The target is a DUF5340 domain-containing protein from Cyanophyceae, possibly a single domain of it.

Target sequence: MEPIPLPSPIHYELILQLLEKQTMTSVGNNQDLRNQVNQLIITLRKAASQQKRLEEACQVSSIVIDHRWSINHLPDKVDCS

Starting minibinder: QNSKKEIERQAIENYITFIIAMILLIRIIIELLEERGDTENLKALEDLESKYLDLLENGSDDIEEMMTALEEYHDEFITLVEKIYKELA

The predicted pose of the binder on its target:
Amino acid sequence: MEPIPLPSPIHYELILQLLEKQTMTSVGNNQDLRNQVNQLIITLRKAASQQKRLEEACQVSSIVIDHRWSINHLPDKVDCS
Amino acid sequence: QNSKKEIERQAIENYITFIIAMILLIRIIIELLEERGDTENLKALEDLESKYLDLLENGSDDIEEMMTALEEYHDEFITLVEKIYKELA
């Protein structure tokens, strides 16, 4: 029953928001960079989906998940800004 | 044993995918900064890219080591990129 550490799901969402909102806006009309950003979004969504499948497999097998947190680095900044 | 070991293997493979994505994202941001002629933040990004590359080469099959390093590098990445995108806006 040893836990498996996995990143917090918010970790993927933060990077995806960075890509979709700030990075895509910043690349503007550079089509080559836009294509690269789109491919990264696809890759990261696939990784996030695969993690959800791993979490479901853990629950079915009664394996405890230890979610490691990175949210502490972002909510405090947003609230105080 | 086989179920847990298989889940751990797949988790490590997923972390490797994430690390590669972060390296590629850093390279995109470097190209953005080069287009603007902003050379000040390029070194910080290149240093961070090297940390992710080192983790990819030396992270091993130990999921705990990978998670610990990813948390540290993620904090550095978010701090740096928030600064960069604020300056771009």
């Amino acid at each position: 029953m040893e836990p498996i550490p996995l990143p917090s799901p918010i970790h993927y969402e933060l990077i995806l928001q960075l890509l979709e909102k700030q990075t895509m806006t910043s690349v503007g009309n550079n089509q080559d960079l836009r294509n690269q950003v789109n491919q990264l979004i696809i890759t990261l969504r696939k990784a996030a989906s695969q993690q959800k499948r791993l979490e479901e497999a853990c629950q079915v097998s009664s394996i405890v998940i230890d979610h490691r947190w990175s949210i502490n680095h972002l909510p405090d900044k947003v609230d105080c800004s | 044993q086989n179920s847990k070991k298989e889940i751990e293997r797949q988790a490590i493979e997923n972390y490797i995918t994430f690390i590669i994505a972060m390296i590629l994202l850093i390279r995109i941001i470097i190209e953005l900064l080069e287009e603007r002629g902003d050379t000040e933040n390029l070194k910080a990004l290149e240093d961070l890219e090297s940390k992710y590359l080192d983790l990819l080469e030396n992270g091993s099959d130990d999921i705990e080591e990978m998670m610990t390093a990813l948390e540290e590098y993620h904090d550095e990445f978010i701090t740096l990129v928030e600064k960069i995108y604020k300056e771009l806006a």

All structures and binding outcomes here are computed predictions, and none comes from an experiment.

## Design 1

With N14Q + H74F, computed binding goes up. In binder helix 1, Q14 keeps the asparagine's hydrogen bonds to target Y12 and the A47 backbone, and its longer side chain adds one to target Q50. In helix 3, F74 gives up a hydrogen bond to target H11 but still lies against H11 and I15. Either mutation could be responsible, and this design becomes the template for further mutations.

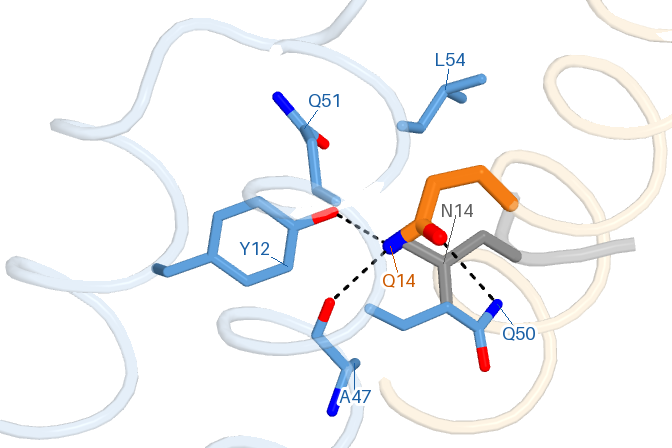
N14Q beside target Y12, A47, Q50 and Q51, with the old side chain gray, the new one orange and target residues blue. In every panel, a dashed line is a polar contact in that particular model; a bond that most other predictions lack is treated as absent in the text.

## Design 2

I7W + M22Y + V81F leaves computed binding about level. W7 adds target I4 to the isoleucine's hydrophobic partners, and Y22 gains a hydrogen bond to target H11, but F81 loses the valine's contact with target L18. Gains and losses may cancel, and the template stays.

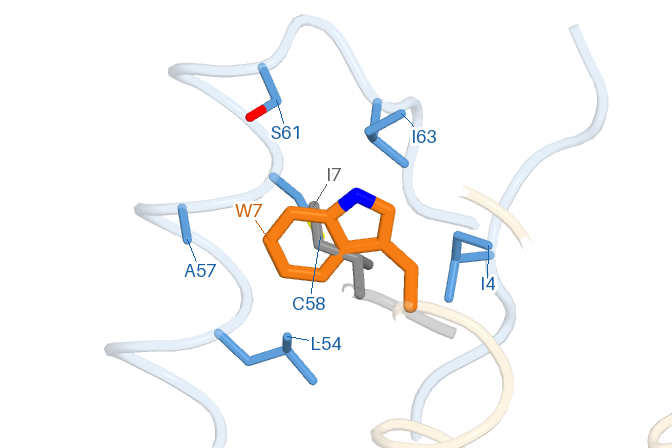
I7W among target I4, L54, A57, C58 and I63.

## Design 3

E35Q + E64D + F77Y is predicted to bind more weakly. Q35 and D64 preserve their links to target N30 and R68, respectively. Y77 loses target L18, as do binder V81 and Y85, so a plausible cause is a hydroxyl unsettling this hydrophobic cluster.

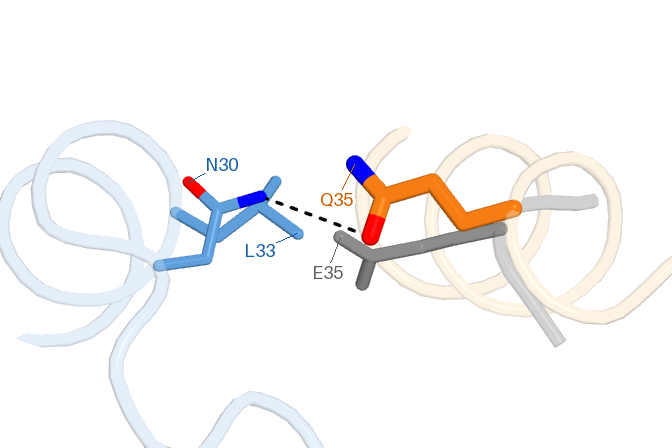
E35Q near target N30 and L33.

## Design 4

Computed binding goes down with Q10V + E71D. V10 touches target L54 just as the glutamine does. The shorter D71 loses the salt bridge to target R68 and rests against W69, while binder M67 lets go of target L6 and P7. The reduced reach at 71 looks the likelier cause.

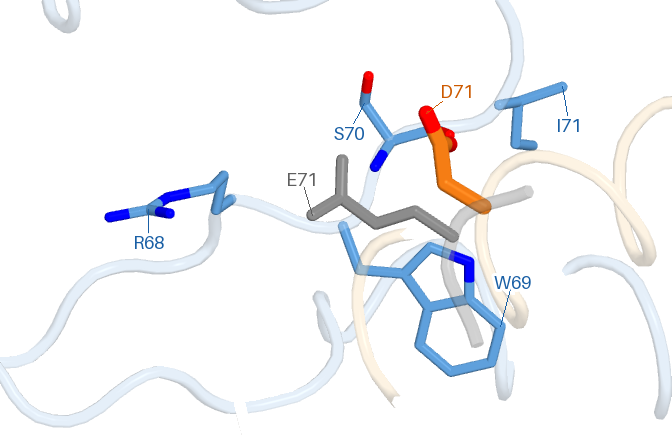
E71D beside target R68, W69 and S70.

## Design 5

Y15I + M67S + A69T lowers computed binding. In the template, binder Y15 and M67 both cover target P5, L6 and P7. I15 only grazes that loop, S67 instead makes a backbone hydrogen bond with target W69, and position 69 of the binder has no steady contact either way. Shrinking both covering side chains together probably leaves the loop poorly supported.

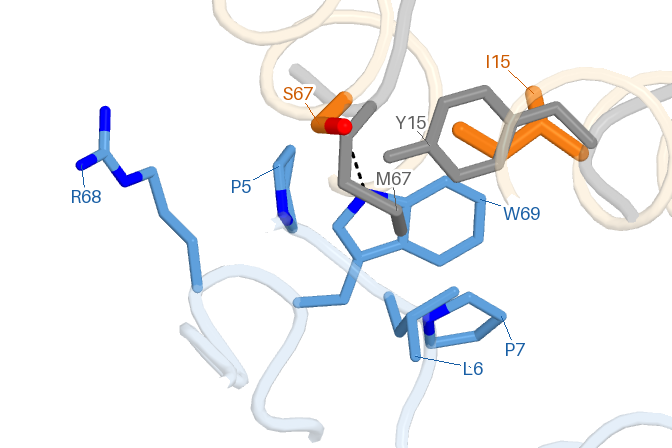
M67S and Y15I around target P5, L6, P7, R68 and W69.

## Design 6

The prediction for L25M + Y85K is weaker binding. M25 retains target L19 and L40 and adds L18. K85 hydrogen-bonds to target Q22 but loses the tyrosine's contacts with L18 and T23, suggesting that a flexible, charged chain is a poor substitute for a ring on this helix.

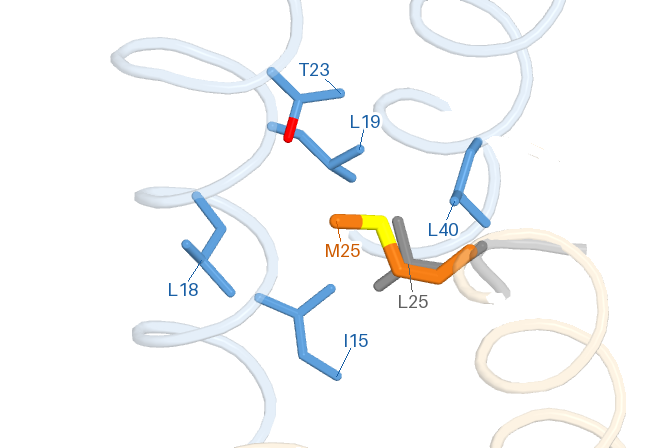
L25M among target L18, L19 and L40.

## Design 7

E64Q + M67K sends computed binding down. Neutral Q64 loses the salt bridge to target R68. K67 forms its own with target D66, but gives up the methionine's contacts with target L6, P7 and R68. The new charge pair apparently does not repay those losses, and design 1 remains the template.

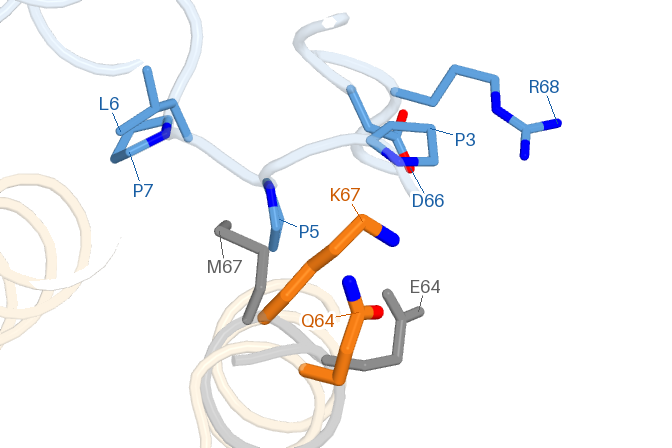
M67K and E64Q near target P5, L6, P7, D66 and R68.

## Design 8

Y52W + E64R + L70F is predicted to bind more tightly. Reversing the charge at 64 trades the salt bridge with target R68 for bridges to E2 and D66, along with a hydrogen bond to the P3 backbone and contact with P5. F70 reaches target H11, where the leucine has no steady partner. Position 52, in helix 2, stays off the interface.

R64 and F70 are the likely contributors, though neither is tested alone. All three mutations join the template.

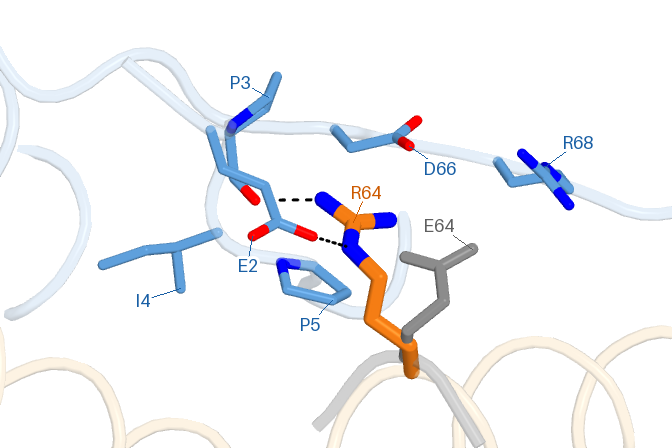
E64R with target E2, P3, P5, D66 and R68.

## Design 9

E35Q + Y85F makes little difference to computed binding and is not adopted. Q35 still hydrogen-bonds to target N30. F85 loses the hydrogen bond to target T23, yet stays against L18, Q22 and T23 and adds S26. The ring seems to matter more than its hydroxyl.

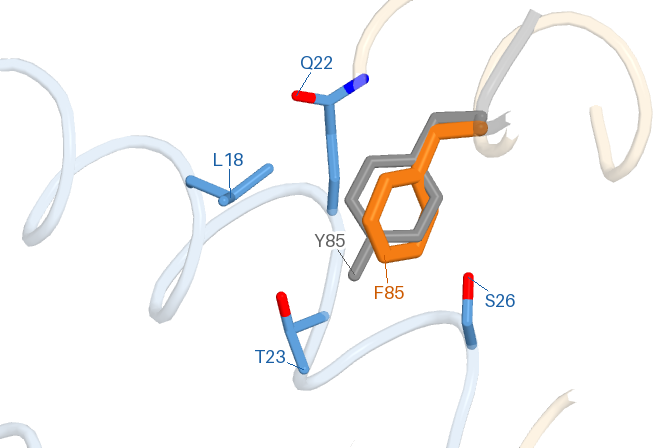
Y85F against target L18, Q22, T23 and S26.

## Design 10

Computed binding falls with R64N + F74L + Y85Q. N64 loses the salt bridges to target E2 and D66, L74 no longer reaches target L14, and Q85 only brushes target L18 and Q22. Each smaller side chain gives something up, so the blame cannot be assigned to one.

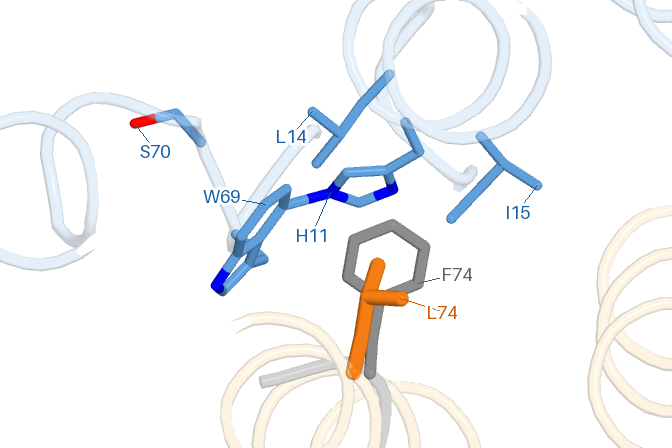
F74L beside target H11, L14 and I15.

## Design 11

With I63V + M67S + Y85F, computed binding holds steady, and the template is unchanged. V63 keeps target P5, and F85 sits as in design 9. S67 retains target P5 and R68 and adds a hydrogen bond to the latter. Unlike in design 5, binder Y15 and R64 are present to hold the target's loop, which may make serine tolerable.

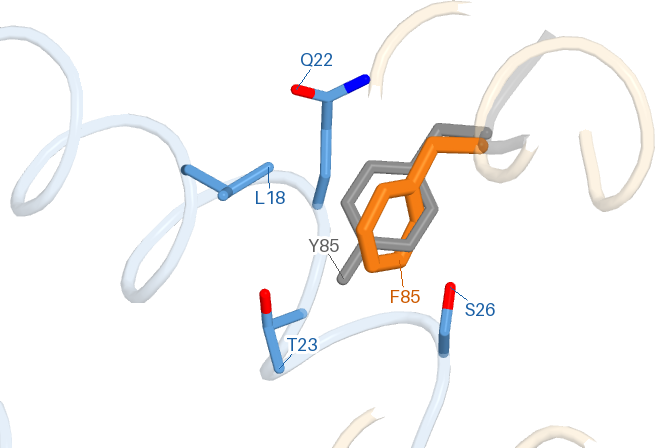
Y85F with target L18, Q22, T23 and S26 nearby.

## Design 12

L32I + I63V is predicted to bind about as well as the template, which stays. I32 adds target V27 to the leucine's contact with S26, and V63 still meets target P5. Both sites appear to accept a similar aliphatic side chain.

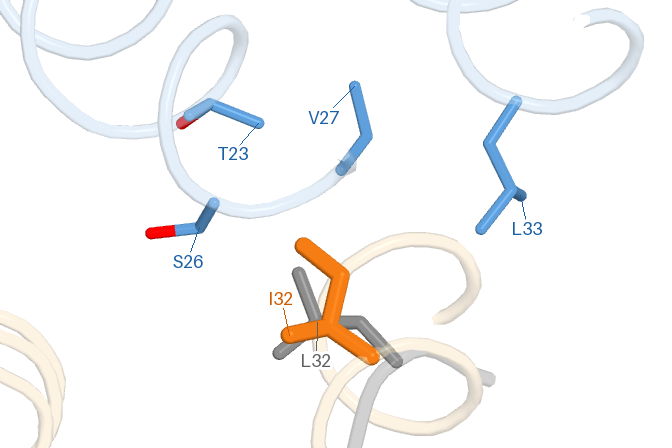
L32I near target S26, V27 and L33.

## Design 13

Q14T + I63V + F70L brings computed binding down sharply. The short T14 touches target Q51 but loses the hydrogen bonds to Y12 and the A47 backbone, as well as contact with L6. L70 leaves target H11 for W69. Since I63V is tolerated in designs 11 and 12, suspicion falls on the other two mutations.

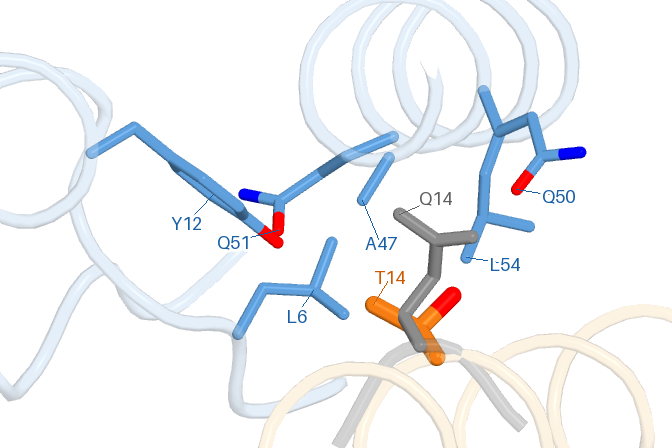
Q14T among target L6, Y12, A47 and Q51.

## Design 14

T17P + E31Q is expected to bind more weakly. Q31 removes a like-charge approach to target D32 and keeps L33, while binder position 17 only skims target T43 and A47 before and after. These contacts don't explain the drop. Proline lacks a backbone NH and may distort helix 1.

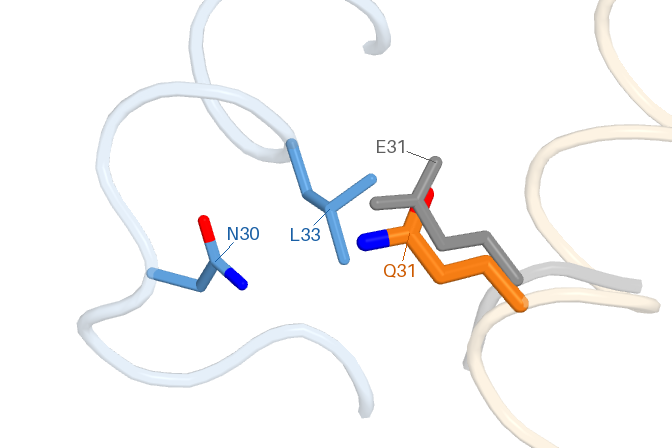
E31Q beside target N30 and L33.

## Design 15

Computed binding barely moves with Y15V + R64F, so neither is kept. V15 holds target P7 but loses P5 and L6. F64 gives up the arginine's salt bridges and lies along target E2, P3 and P5, while binder M67 regains target L6 and P7. Nonpolar contact with the loop may make up for the lost polar bonds.

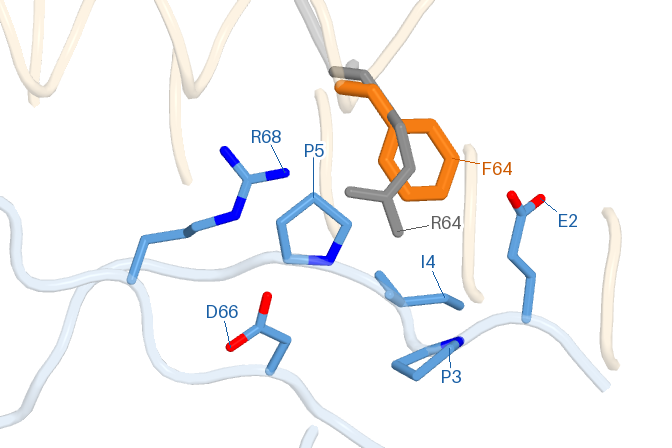
R64F near target E2, P3, P5 and D66.

## Design 16

For Q14H + Y85F, computed binding goes down. H14 touches target A47 and Q51 but lacks the glutamine's hydrogen bonds and its contact with target L6. F85 makes the same contacts as in designs 9 and 11, where it is tolerated, which points toward the histidine.

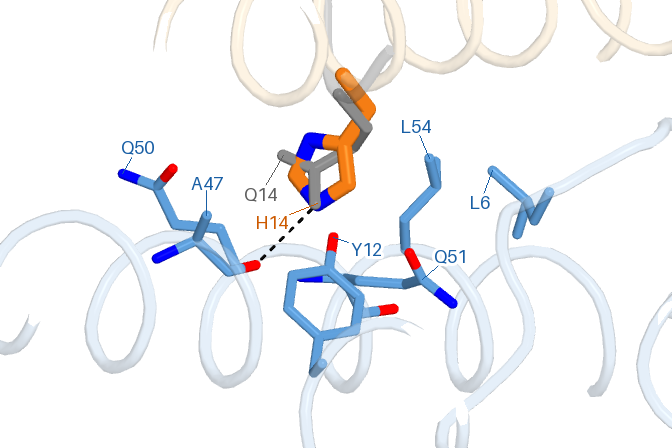
Q14H beside target L6, Y12, A47 and Q51.

## Design 17

Y15F + F70N + Y85T is predicted to bind far more weakly. F15 loses its hold on target P5, L6 and P7, N70 loses target H11, and T85 hardly reaches target Q22. Binder F18 also parts from target P7, I15 and L44, suggesting that the loosening spreads into the center of the interface.

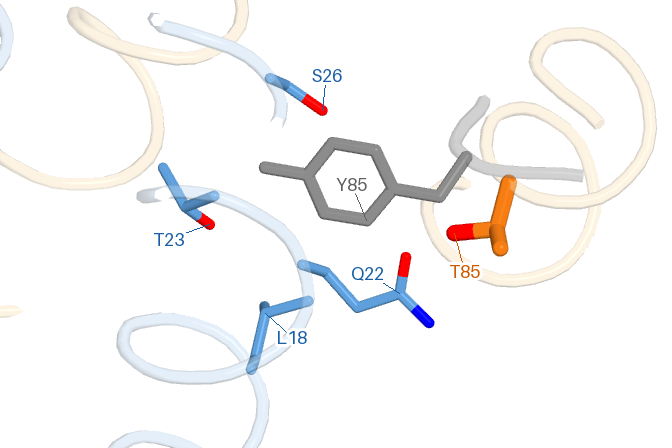
Y85T near target L18, Q22 and T23.

## Design 18

Computed binding drops steeply with A11T + Q14H. T11 touches target I4 in place of L6. H14 hydrogen-bonds to target Y12 and Q51 this time, but still misses L6 and the bond to the A47 backbone. Bonding to target Y12 thus seems insufficient, and a bulkier, beta-branched residue one helical turn away may worsen the fit.

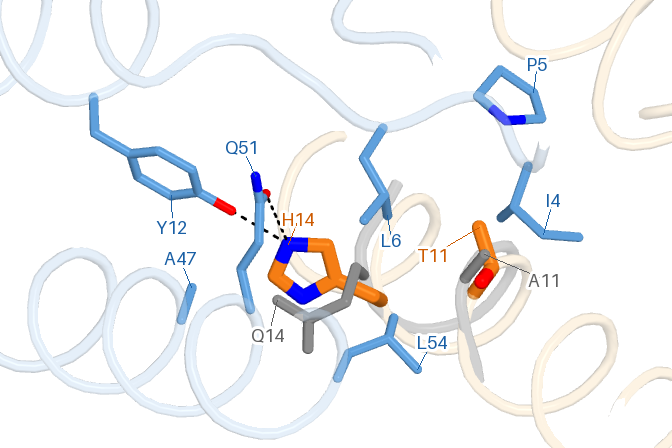
Q14H and A11T among target I4, L6, Y12, A47 and Q51.

## Design 19

Q14F + Y85L weakens predicted binding. F14 spreads across target L6, A47, Q50, Q51 and L54, but its ring cannot supply the glutamine's hydrogen bonds. L85 keeps target Q22 and loses L18 and T23. The broader contact at 14 apparently fails to offset these losses.

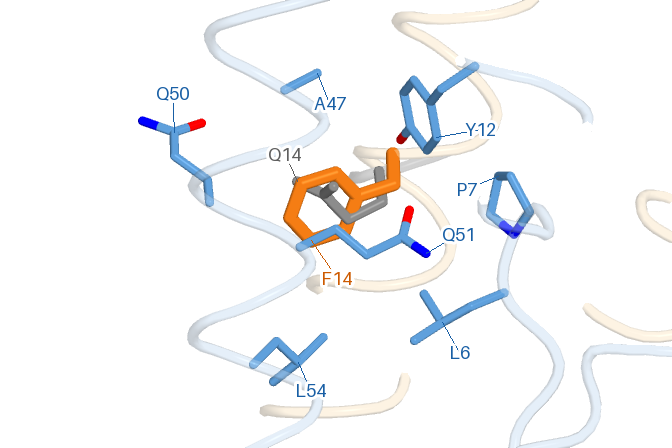
Q14F with target L6, Y12, A47, Q50, Q51 and L54.

## The final template

Design 8 is the best overall by predicted binding, carrying N14Q + Y52W + E64R + L70F + H74F relative to the start.

Final sequence: QNSKKEIERQAIEQYITFIIAMILLIRIIIELLEERGDTENLKALEDLESKWLDLLENGSDDIREMMTAFEEYFDEFITLVEKIYKELA

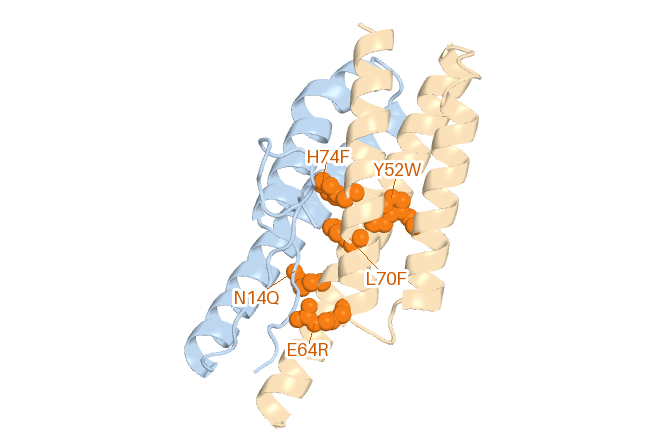
The final complex, with the target pale blue, the binder pale orange and side chains that differ from the start as orange spheres.

## What this target wants

The predictions favor a largely hydrophobic face on binder helices 1 and 3, with well-placed polar anchors. Because mutations come in groups, the preferences at single positions are inferences.

On helix 1, binder I7, F18, M22, L25 and I28 supply nonpolar contact. Position 14 favors glutamine, whose amide bonds to both target Y12 and the A47 backbone. On helix 3, the predictions favor phenylalanines at 70, 74 and 77 along target H11, I15 and L18, and tyrosine or phenylalanine at 85.

The target's N-terminal loop is covered by binder Y15, R64 and M67, with some latitude: serine at 67, or valine at 15 together with phenylalanine at 64, is tolerated on the final template. Glutamate at binder 71 seems to reach target R68 better than aspartate does.

The predictions argue against threonine, histidine or phenylalanine at 14, nonaromatic residues at 70 or 85, a hydroxyl on the ring at 77, shrinking 15 and 67 together, and proline within helix 1.